Designing a nanobody against the helical face of a Ruminococcus Spo0A domain protein

The surface in question is made mostly of helices, along with a loop near the N-terminus and a short loop between helices, and it mixes charged side chains with aromatic and aliphatic ones. It belongs to a Ruminococcus protein containing a sporulation initiation factor Spo0A C-terminal domain, and the sequence here may be just one domain of it.

Target: MKKVTEAEVYKLLVRIGVSAGYTGIDYIIRAVFAINAGKVDNLGEVYDIIAKEDNIKSGAVERNIRTAINRAYEHRPRIFSELFSIDSKPTNKLFIYAVVNYFRYGKVGKA

Starting nanobody (VHH, 119 residues): QVKLQESGGGLVQPGESLTLSCAVSVRLSDFLTAGWYRQAPGKQREMVASITLSGRTNYLDSVKGRFTVSRDNTKNTVKLQMNSLKPEDTAIYYCNARESTFEGTEHYWGQGTQVTVSS

In silico complex, binder last:
């Protein structure tokens, strides 16, 4: 089975148009791995963890992620539909969970 | 097999510069985070500098402004430019690459290169 790595998640995010030059891509990756690990149940907790680690406000984490996703969607909306069945500008939650499931679907599913 | 090989260490005078280089045997772009650690005699290994695929860097406070980490994903190399070297920078410097998966995190280490700054 192919491993799901941070680098593989990074490559997908760049492919769909998330800018490599901004901190938002790093935060999205950290959120994907936190949600997949199952140690948090919601993105609010994820934002708090990242904010503490980076010594910033949780609102800034949320805003960086939202800006990164919105820019990617505006540049390449068709790939969102093709890869994630996302047909309108997604929330952070919808997008991050779609990415987690995208990589989980490439493995035998969870019961 | 992931192998990391450091080079560029040596003996220098205070205020001088060195460039450390690390050759990575696999695609460096498969690692989100790579960087440099160091260990002085009698001390714990400490992170000196790290760099992500997006280019975001982190530095140990005592080296900020003097050291610069970079990565070249086409040449599979990680470099550390060390300027204004001080005796307290004397240590073995280790290249590091981090592979995080949905299963867990692994660190890959080089054998280390000695940097000695004479007092």
């Amino acid at each position: 089975m192919k491993k799901v790595t941070e680098a593989e998640v990074y490559k997908l995010l760049v492919r769909i148009g998330v800018s490599a030059g901004y901190t938002g891509i790093d935060y999205i990756i950290r959120a994907v791995f936190a949600i997949n690990a199952g140690k948090v149940d919601n993105l609010g907790e994820v934002y708090d963890i990242i904010a503490k680690e980076d010594n910033i406000k949780s609102g800034a984490v949320e805003r960086n992620i939202r800006t990164a996703i919105n820019r990617a969607y505006e540049h390449r909306p068709r790939i969102f539909s093709e890869l994630f069945s996302i047909d309108s500008k997604p929330t952070n939650k919808l997008f991050i969970y779609a990415v987690v499931n995208y990589f989980r679907y490439g493995k035998v599913g969870k019961a | 097999q992931v192998k990391l090989q450091e080079s560029g260490g040596g003996l220098v005078q205070p205020g001088e510069s060195l460039t450390l280089s690390c050759a990575v045997s696999v695609r460096l772009s498969d690692f989100l985070t790579a960087g440099w650690y160091r260990q002085a005699p009698g001390k714990q290994r400490e992170m000196v500098a790290s760099i992500t695929l997006s280019g975001r860097t982190n530095y140990l406070d005592s080296v900020k402004g003097r050291f610069t980490v970079s990565r070249d994903n086409t040449k599979n190399t990680v470099k550390l430019q060390m300027n204004s070297l001080k005796p307290e920078d004397t240590a073995i410097y280790y290249c590091n690459a981090r592979e995080s998966t949905f299963e867990g995190t692994e660190h890959y280490w080089g054998q280390g290169t000695q940097v000695t700054v004479s007092s």

All structures and all shifts in binding described here are computed, and none has been checked by experiment. Residues are numbered sequentially along each chain, with no antibody numbering scheme. Each design is built on the best design so far and compared with it. The starting nanobody cannot be placed on the target with confidence.

The first design makes the change S29Y in CDR1, where the uncertain starting pose leaves the serine with no contacts to assign. Predicted binding is improved, and the change is kept. The new tyrosine lies against target Y10 and K11. A broad ring can cover both another aromatic side chain and the hydrocarbon stem of a lysine, which probably gives the loop a foothold that serine is too small to provide.

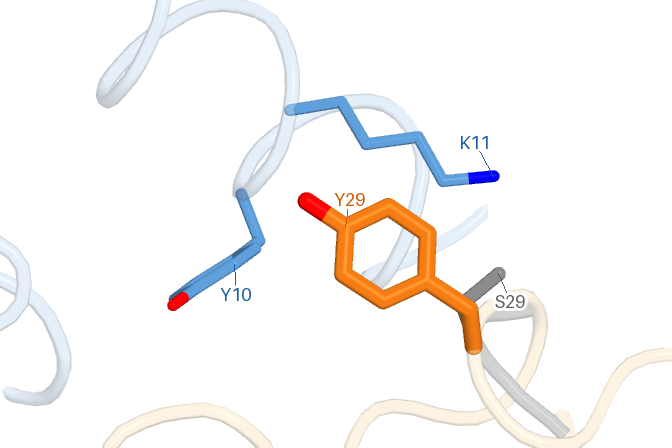
S29Y beside target Y10 and K11, with the old side chain in gray, the new one in orange and target residues in blue. The close-ups each come from a single predicted structure, whose polar contacts are dashed; the description keeps to bonds found in a majority of the models.

Next comes R98Y in CDR3, replacing an arginine that forms a salt bridge with target E6. This reduces predicted binding, so the arginine stays. The tyrosine only grazes E6, and binder S100 loses its hydrogen bond to the same glutamate, although binder E99 gains contact with target T5. A neutral ring seems a poor substitute for a positive charge facing a carboxylate.

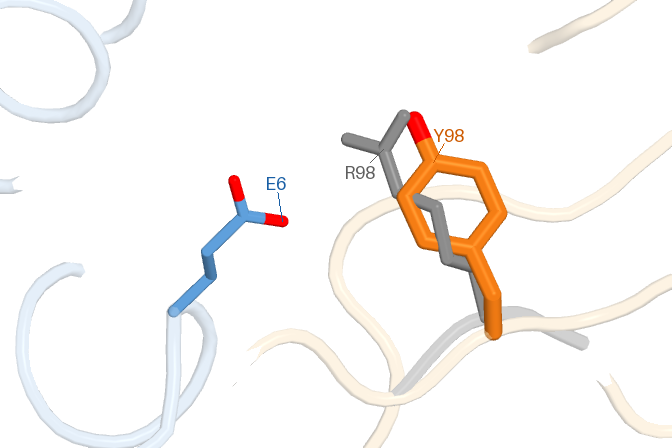
R98Y next to target E6.

In CDR2, S54N changes a serine that hydrogen-bonds to target D26. Predicted binding is reduced, and the change is dropped. The pose becomes uncertain, so there are no new contacts to read. Asparagine can also donate hydrogen bonds, but its larger amide may not fit where the hydroxyl does.

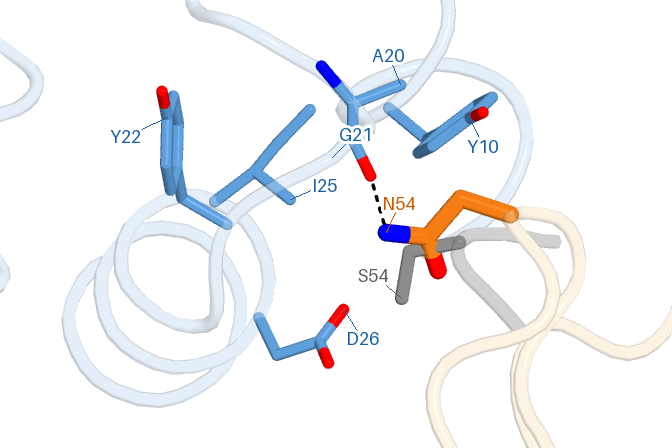
S54N among target Y10, A20, G21, Y22, I25 and D26.

D30V alters the CDR1 aspartate that makes a salt bridge with target K11. The design is set aside, with predicted binding greatly reduced. No reliable pose emerges. Valine has no charge to offer the lysine, and the missing ion pair is the likely cause.

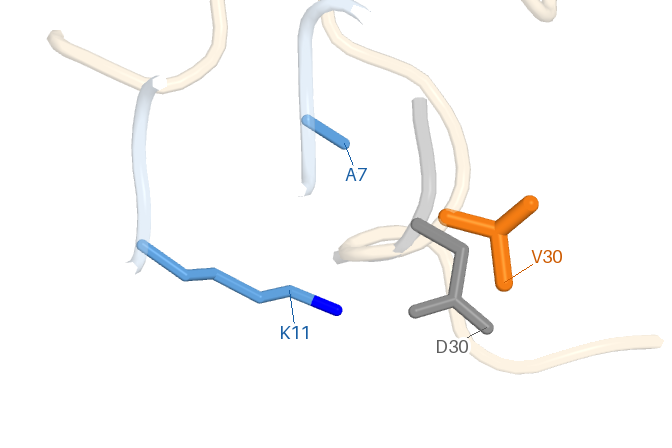
D30V overlaid on the earlier design's pose, near target A7 and K11.

D30W puts a large aromatic in place of the same K11-pairing aspartate. Predicted binding is sharply reduced, and D30 is retained. Here too the model cannot settle on a placement. Since a small and a large hydrophobic residue fare alike, the position appears to depend more on charge than on bulk.

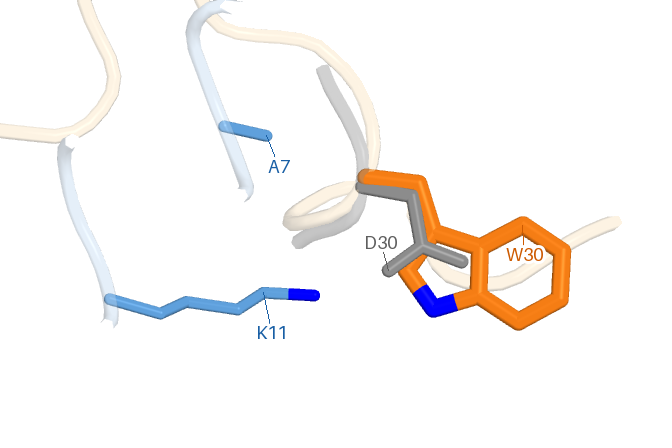
D30W overlaid on the earlier design's pose, with target A7 and K11.

The next design combines S54R with E99A. The CDR2 serine hydrogen-bonds to target D26, while the CDR3 glutamate only brushes target T5. Together they leave predicted binding much reduced, and neither is kept. The complex has no dependable geometry. Arginine might look like a good partner for D26, but it may be too long for this spot. The loss of E99 could contribute as well, and the effects cannot be separated.

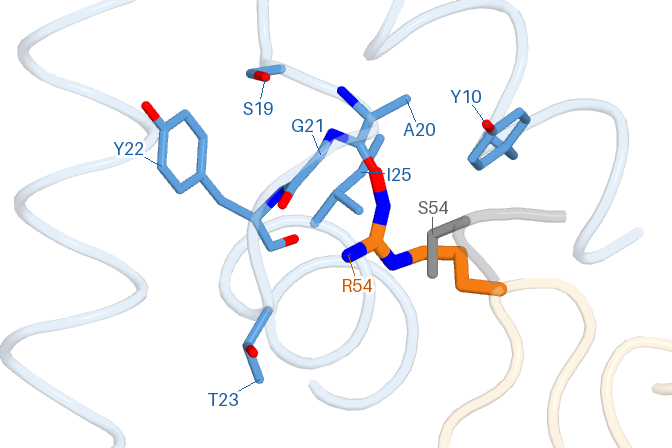
S54R surrounded by target Y10, S19, A20, G21, Y22, T23 and I25.

L53Y swaps out a CDR2 leucine that rests against target Y10. Predicted binding is greatly reduced, so leucine remains. With the pose unresolved, one can only suggest that a long, rigid ring is hard to accommodate where leucine fits.

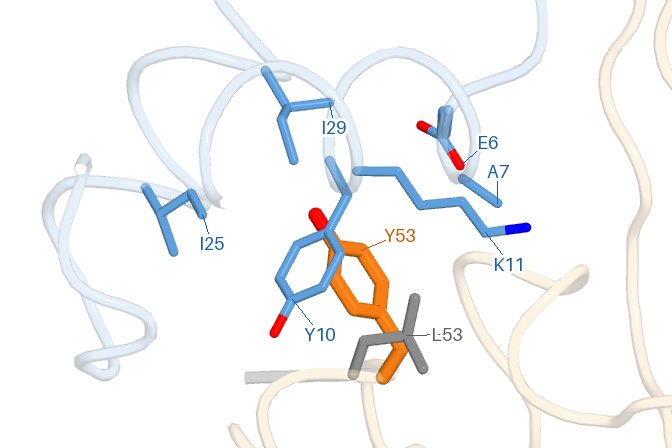
L53Y overlaid on the earlier design's pose, among target E6, A7, Y10, K11, I25 and I29.

L53H gives that leucine's place against target Y10 to a smaller, more polar ring. Again predicted binding is strongly reduced, the change is discarded, and the placement is uncertain. Neither ring stands in for leucine, which suggests that its aliphatic character or its shape suits this patch.

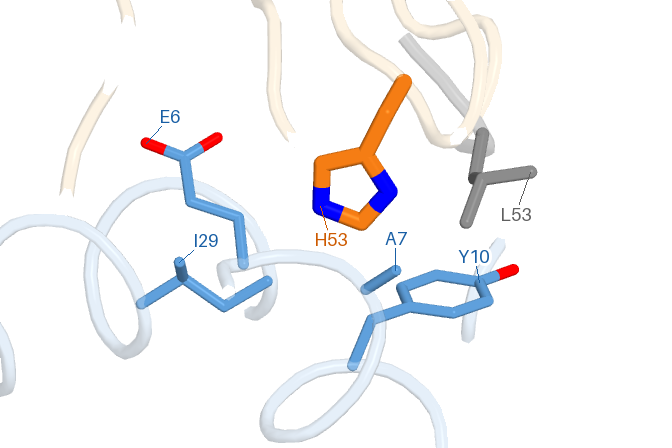
L53H with target E6, A7, Y10 and I29.

Y29W and T101K arrive together. Binder Y29 covers target Y10 and K11, and T101 in CDR3 touches target K3. The pair heavily reduces predicted binding and is not carried forward. There is no trustworthy pose to inspect. A lysine beside K3 could be repelled, and tryptophan could be too wide for the tyrosine's site, but either change alone might be responsible.

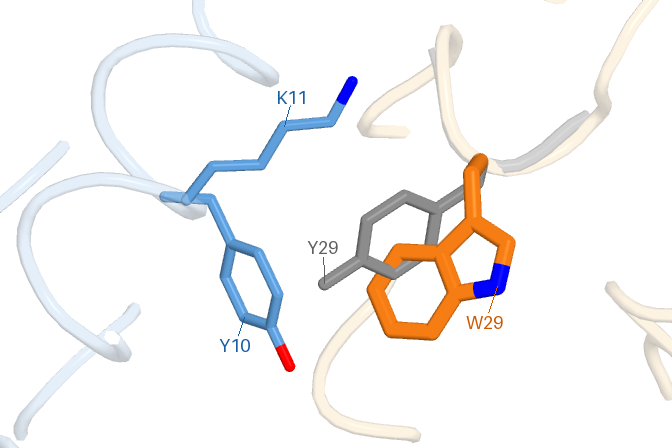
Y29W overlaid on the earlier design's pose, beside target Y10 and K11.

Another design pairs F31W with S100G. F31 in CDR1 makes only glancing contact with target A7. S100 in CDR3 sits against target E6, with a hydrogen bond between their backbones and another involving the side chain. Predicted binding is reduced by a large margin, and both changes are dropped. The model gives no firm pose. Glycine removes the hydroxyl and may loosen the loop, while tryptophan may crowd CDR1, so the cause stays open.

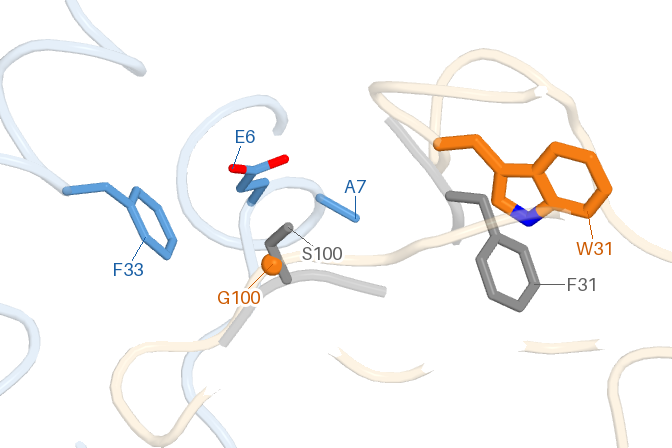
S100G and F31W with target E6, A7 and F33.

L53I is then combined with F102E. Binder L53 leans on target Y10. F102 in CDR3 nestles among target V4, V32, F33, N36 and F103, and its backbone hydrogen-bonds to the backbone of V4 and to N36. Predicted binding is severely reduced, and the design is abandoned. Its pose is undetermined. Putting a carboxylate into a mostly hydrophobic pocket is a plausible cause, though isoleucine's different branching cannot be cleared of a part.

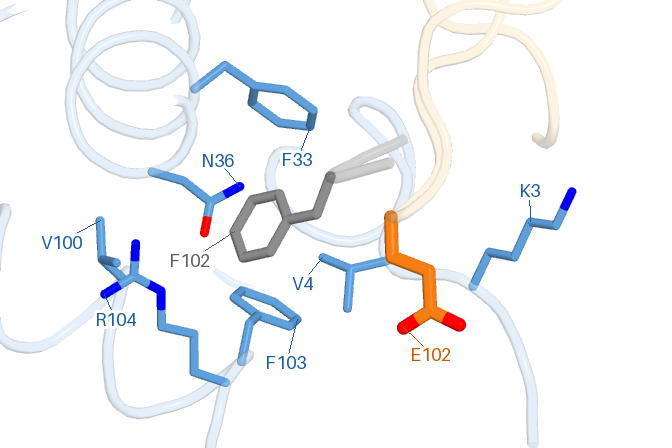
F102E overlaid on the earlier design's pose, among target K3, V4, F33, N36, V100, F103 and R104.

S100K and F102W both fall in CDR3, changing the serine bonded to target E6 and the phenylalanine in the pocket around target V4, F33 and F103. Predicted binding is greatly improved, and this becomes the best design so far. K100 keeps the backbone bond and contact with E6, gives up the serine's other hydrogen bond, and reaches target F33. W102 keeps the backbone bond to V4 and touches V4, F33, N36, F103 and now R104, while the V32 contact and the hydrogen bond to N36 disappear. The larger ring probably fills the pocket more fully, and the lysine's stem may help cover F33. The credit belongs to the pair, since neither change is tried alone.

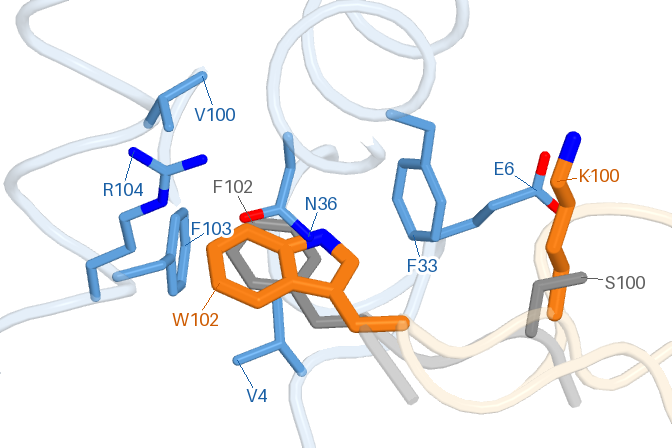
F102W and S100K with target V4, E6, F33, N36, V100, F103 and R104.

On that background, S54V replaces the CDR2 serine that hydrogen-bonds to target D26. The result is greatly reduced predicted binding, so serine stays. Valine touches target Y10 and I25, and binder L32 loses contact with Y10. Binder R56 gains a salt bridge with D26 and binder W102 reaches target V100, but these evidently do not compensate. Taken with the asparagine and arginine designs, this suggests that anything bulkier than serine disturbs how the loop sits.

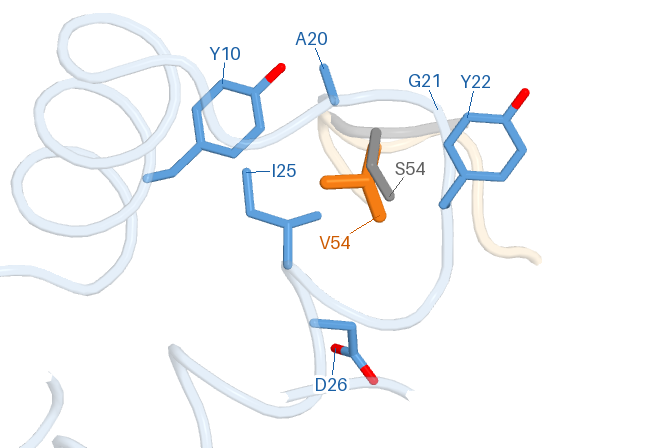
S54V among target Y10, A20, G21, Y22, I25 and D26.

L32Y changes a CDR1 leucine that lies against target E6, Y10 and I29. Predicted binding is improved, and the tyrosine is carried forward. It preserves those contacts and adds a hydrogen bond to target D26, while binder S54 loses its own bond to that aspartate. Elsewhere, binder L53 gains contact with target A7, binder R56 pairs with D26, and binder W102 reaches target V100. Those last gains also appear with S54V, so the likelier explanation is the tyrosine itself, with a ring for the hydrophobic patch and a hydroxyl for the acid at its edge.

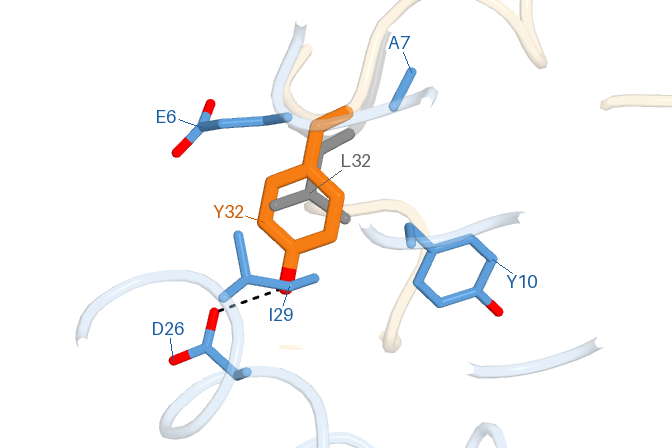
L32Y with target E6, A7, Y10, D26 and I29.

F31K replaces the CDR1 phenylalanine that just skims target A7. Predicted binding is sharply reduced, and F31 is kept. Lysine skims A7 too, so the position's own contacts do not explain the result. However, binder Y29 comes away from target Y10 and K11. Binder D30 moves off the like-charged target E8 and against K11, binder L53 meets target E6, and binder T101 meets target T5. This rearrangement suggests that F31 helps hold CDR1 in shape.

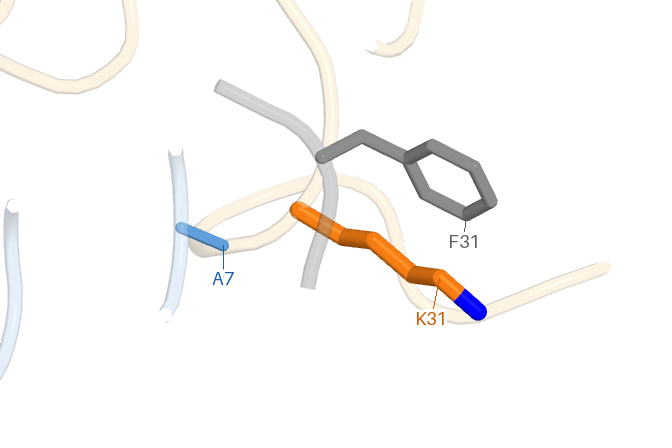
F31K next to target A7.

Y29E comes with K100N. Binder Y29 lies across target Y10 and K11, while binder K100 touches target E6 and F33 and shares a backbone bond with E6. Predicted binding is reduced, and neither change is adopted. E29 still touches K11 but forms no salt bridge and no longer reaches Y10. N100 keeps the lysine's contacts and adds a hydrogen bond to E6. The lost aromatic contact is the more visible cost, although losing a positive charge near E6 may also matter.

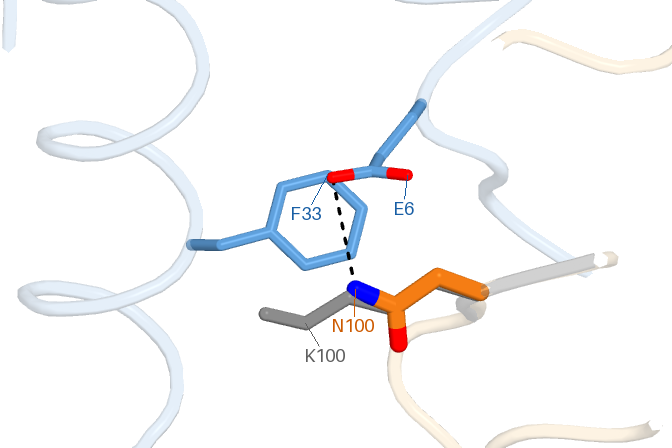
K100N with target E6 and F33.

The best design overall carries S29Y, L32Y, S100K and F102W. Its predicted binding is greatly improved over the start, and its interface is modelled with confidence.

Final nanobody: QVKLQESGGGLVQPGESLTLSCAVSVRLYDFYTAGWYRQAPGKQREMVASITLSGRTNYLDSVKGRFTVSRDNTKNTVKLQMNSLKPEDTAIYYCNAREKTWEGTEHYWGQGTQVTVSS

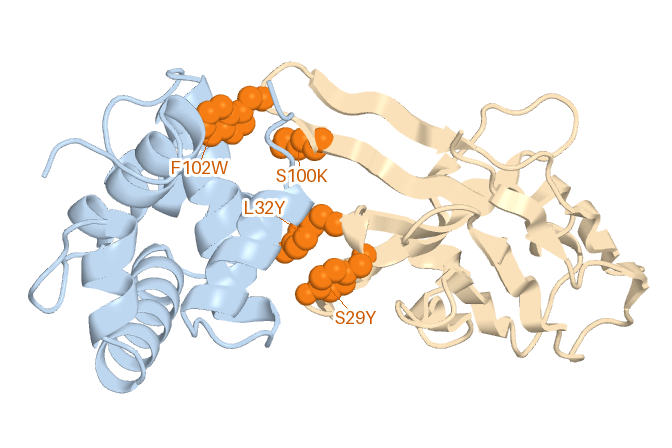
The whole final complex, with the target in pale blue, the binder in pale orange and side chains that differ from the start as orange spheres.

For this target, the predictions favor a large aromatic at binder position 102, in the pocket lined by target V4, F33, N36, V100, F103 and R104. The best version has tryptophan there and lysine at binder position 100, with the CDR3 backbone bonded to target V4 and E6. Around target Y10 they favor tyrosines at binder positions 29 and 32, the latter reaching target D26, and leucine at binder position 53. They also favor complementary charges, especially binder D30 against target K11 and binder R98 against target E6. Binder R56 pairs with target D26 and D54, and binder E99 with target K3, though neither is tested alone.

In the binder, the predictions argue against neutral hydrophobic residues at 30 or 98, rings at 53, and side chains larger than serine at 54, which ends up against target Y22 with their backbones hydrogen-bonded. Acidic residues at 29 or 102 look unpromising, but that evidence comes from paired changes. Finally, they favor keeping binder F31, which hardly meets the target yet seems to position the residues that do.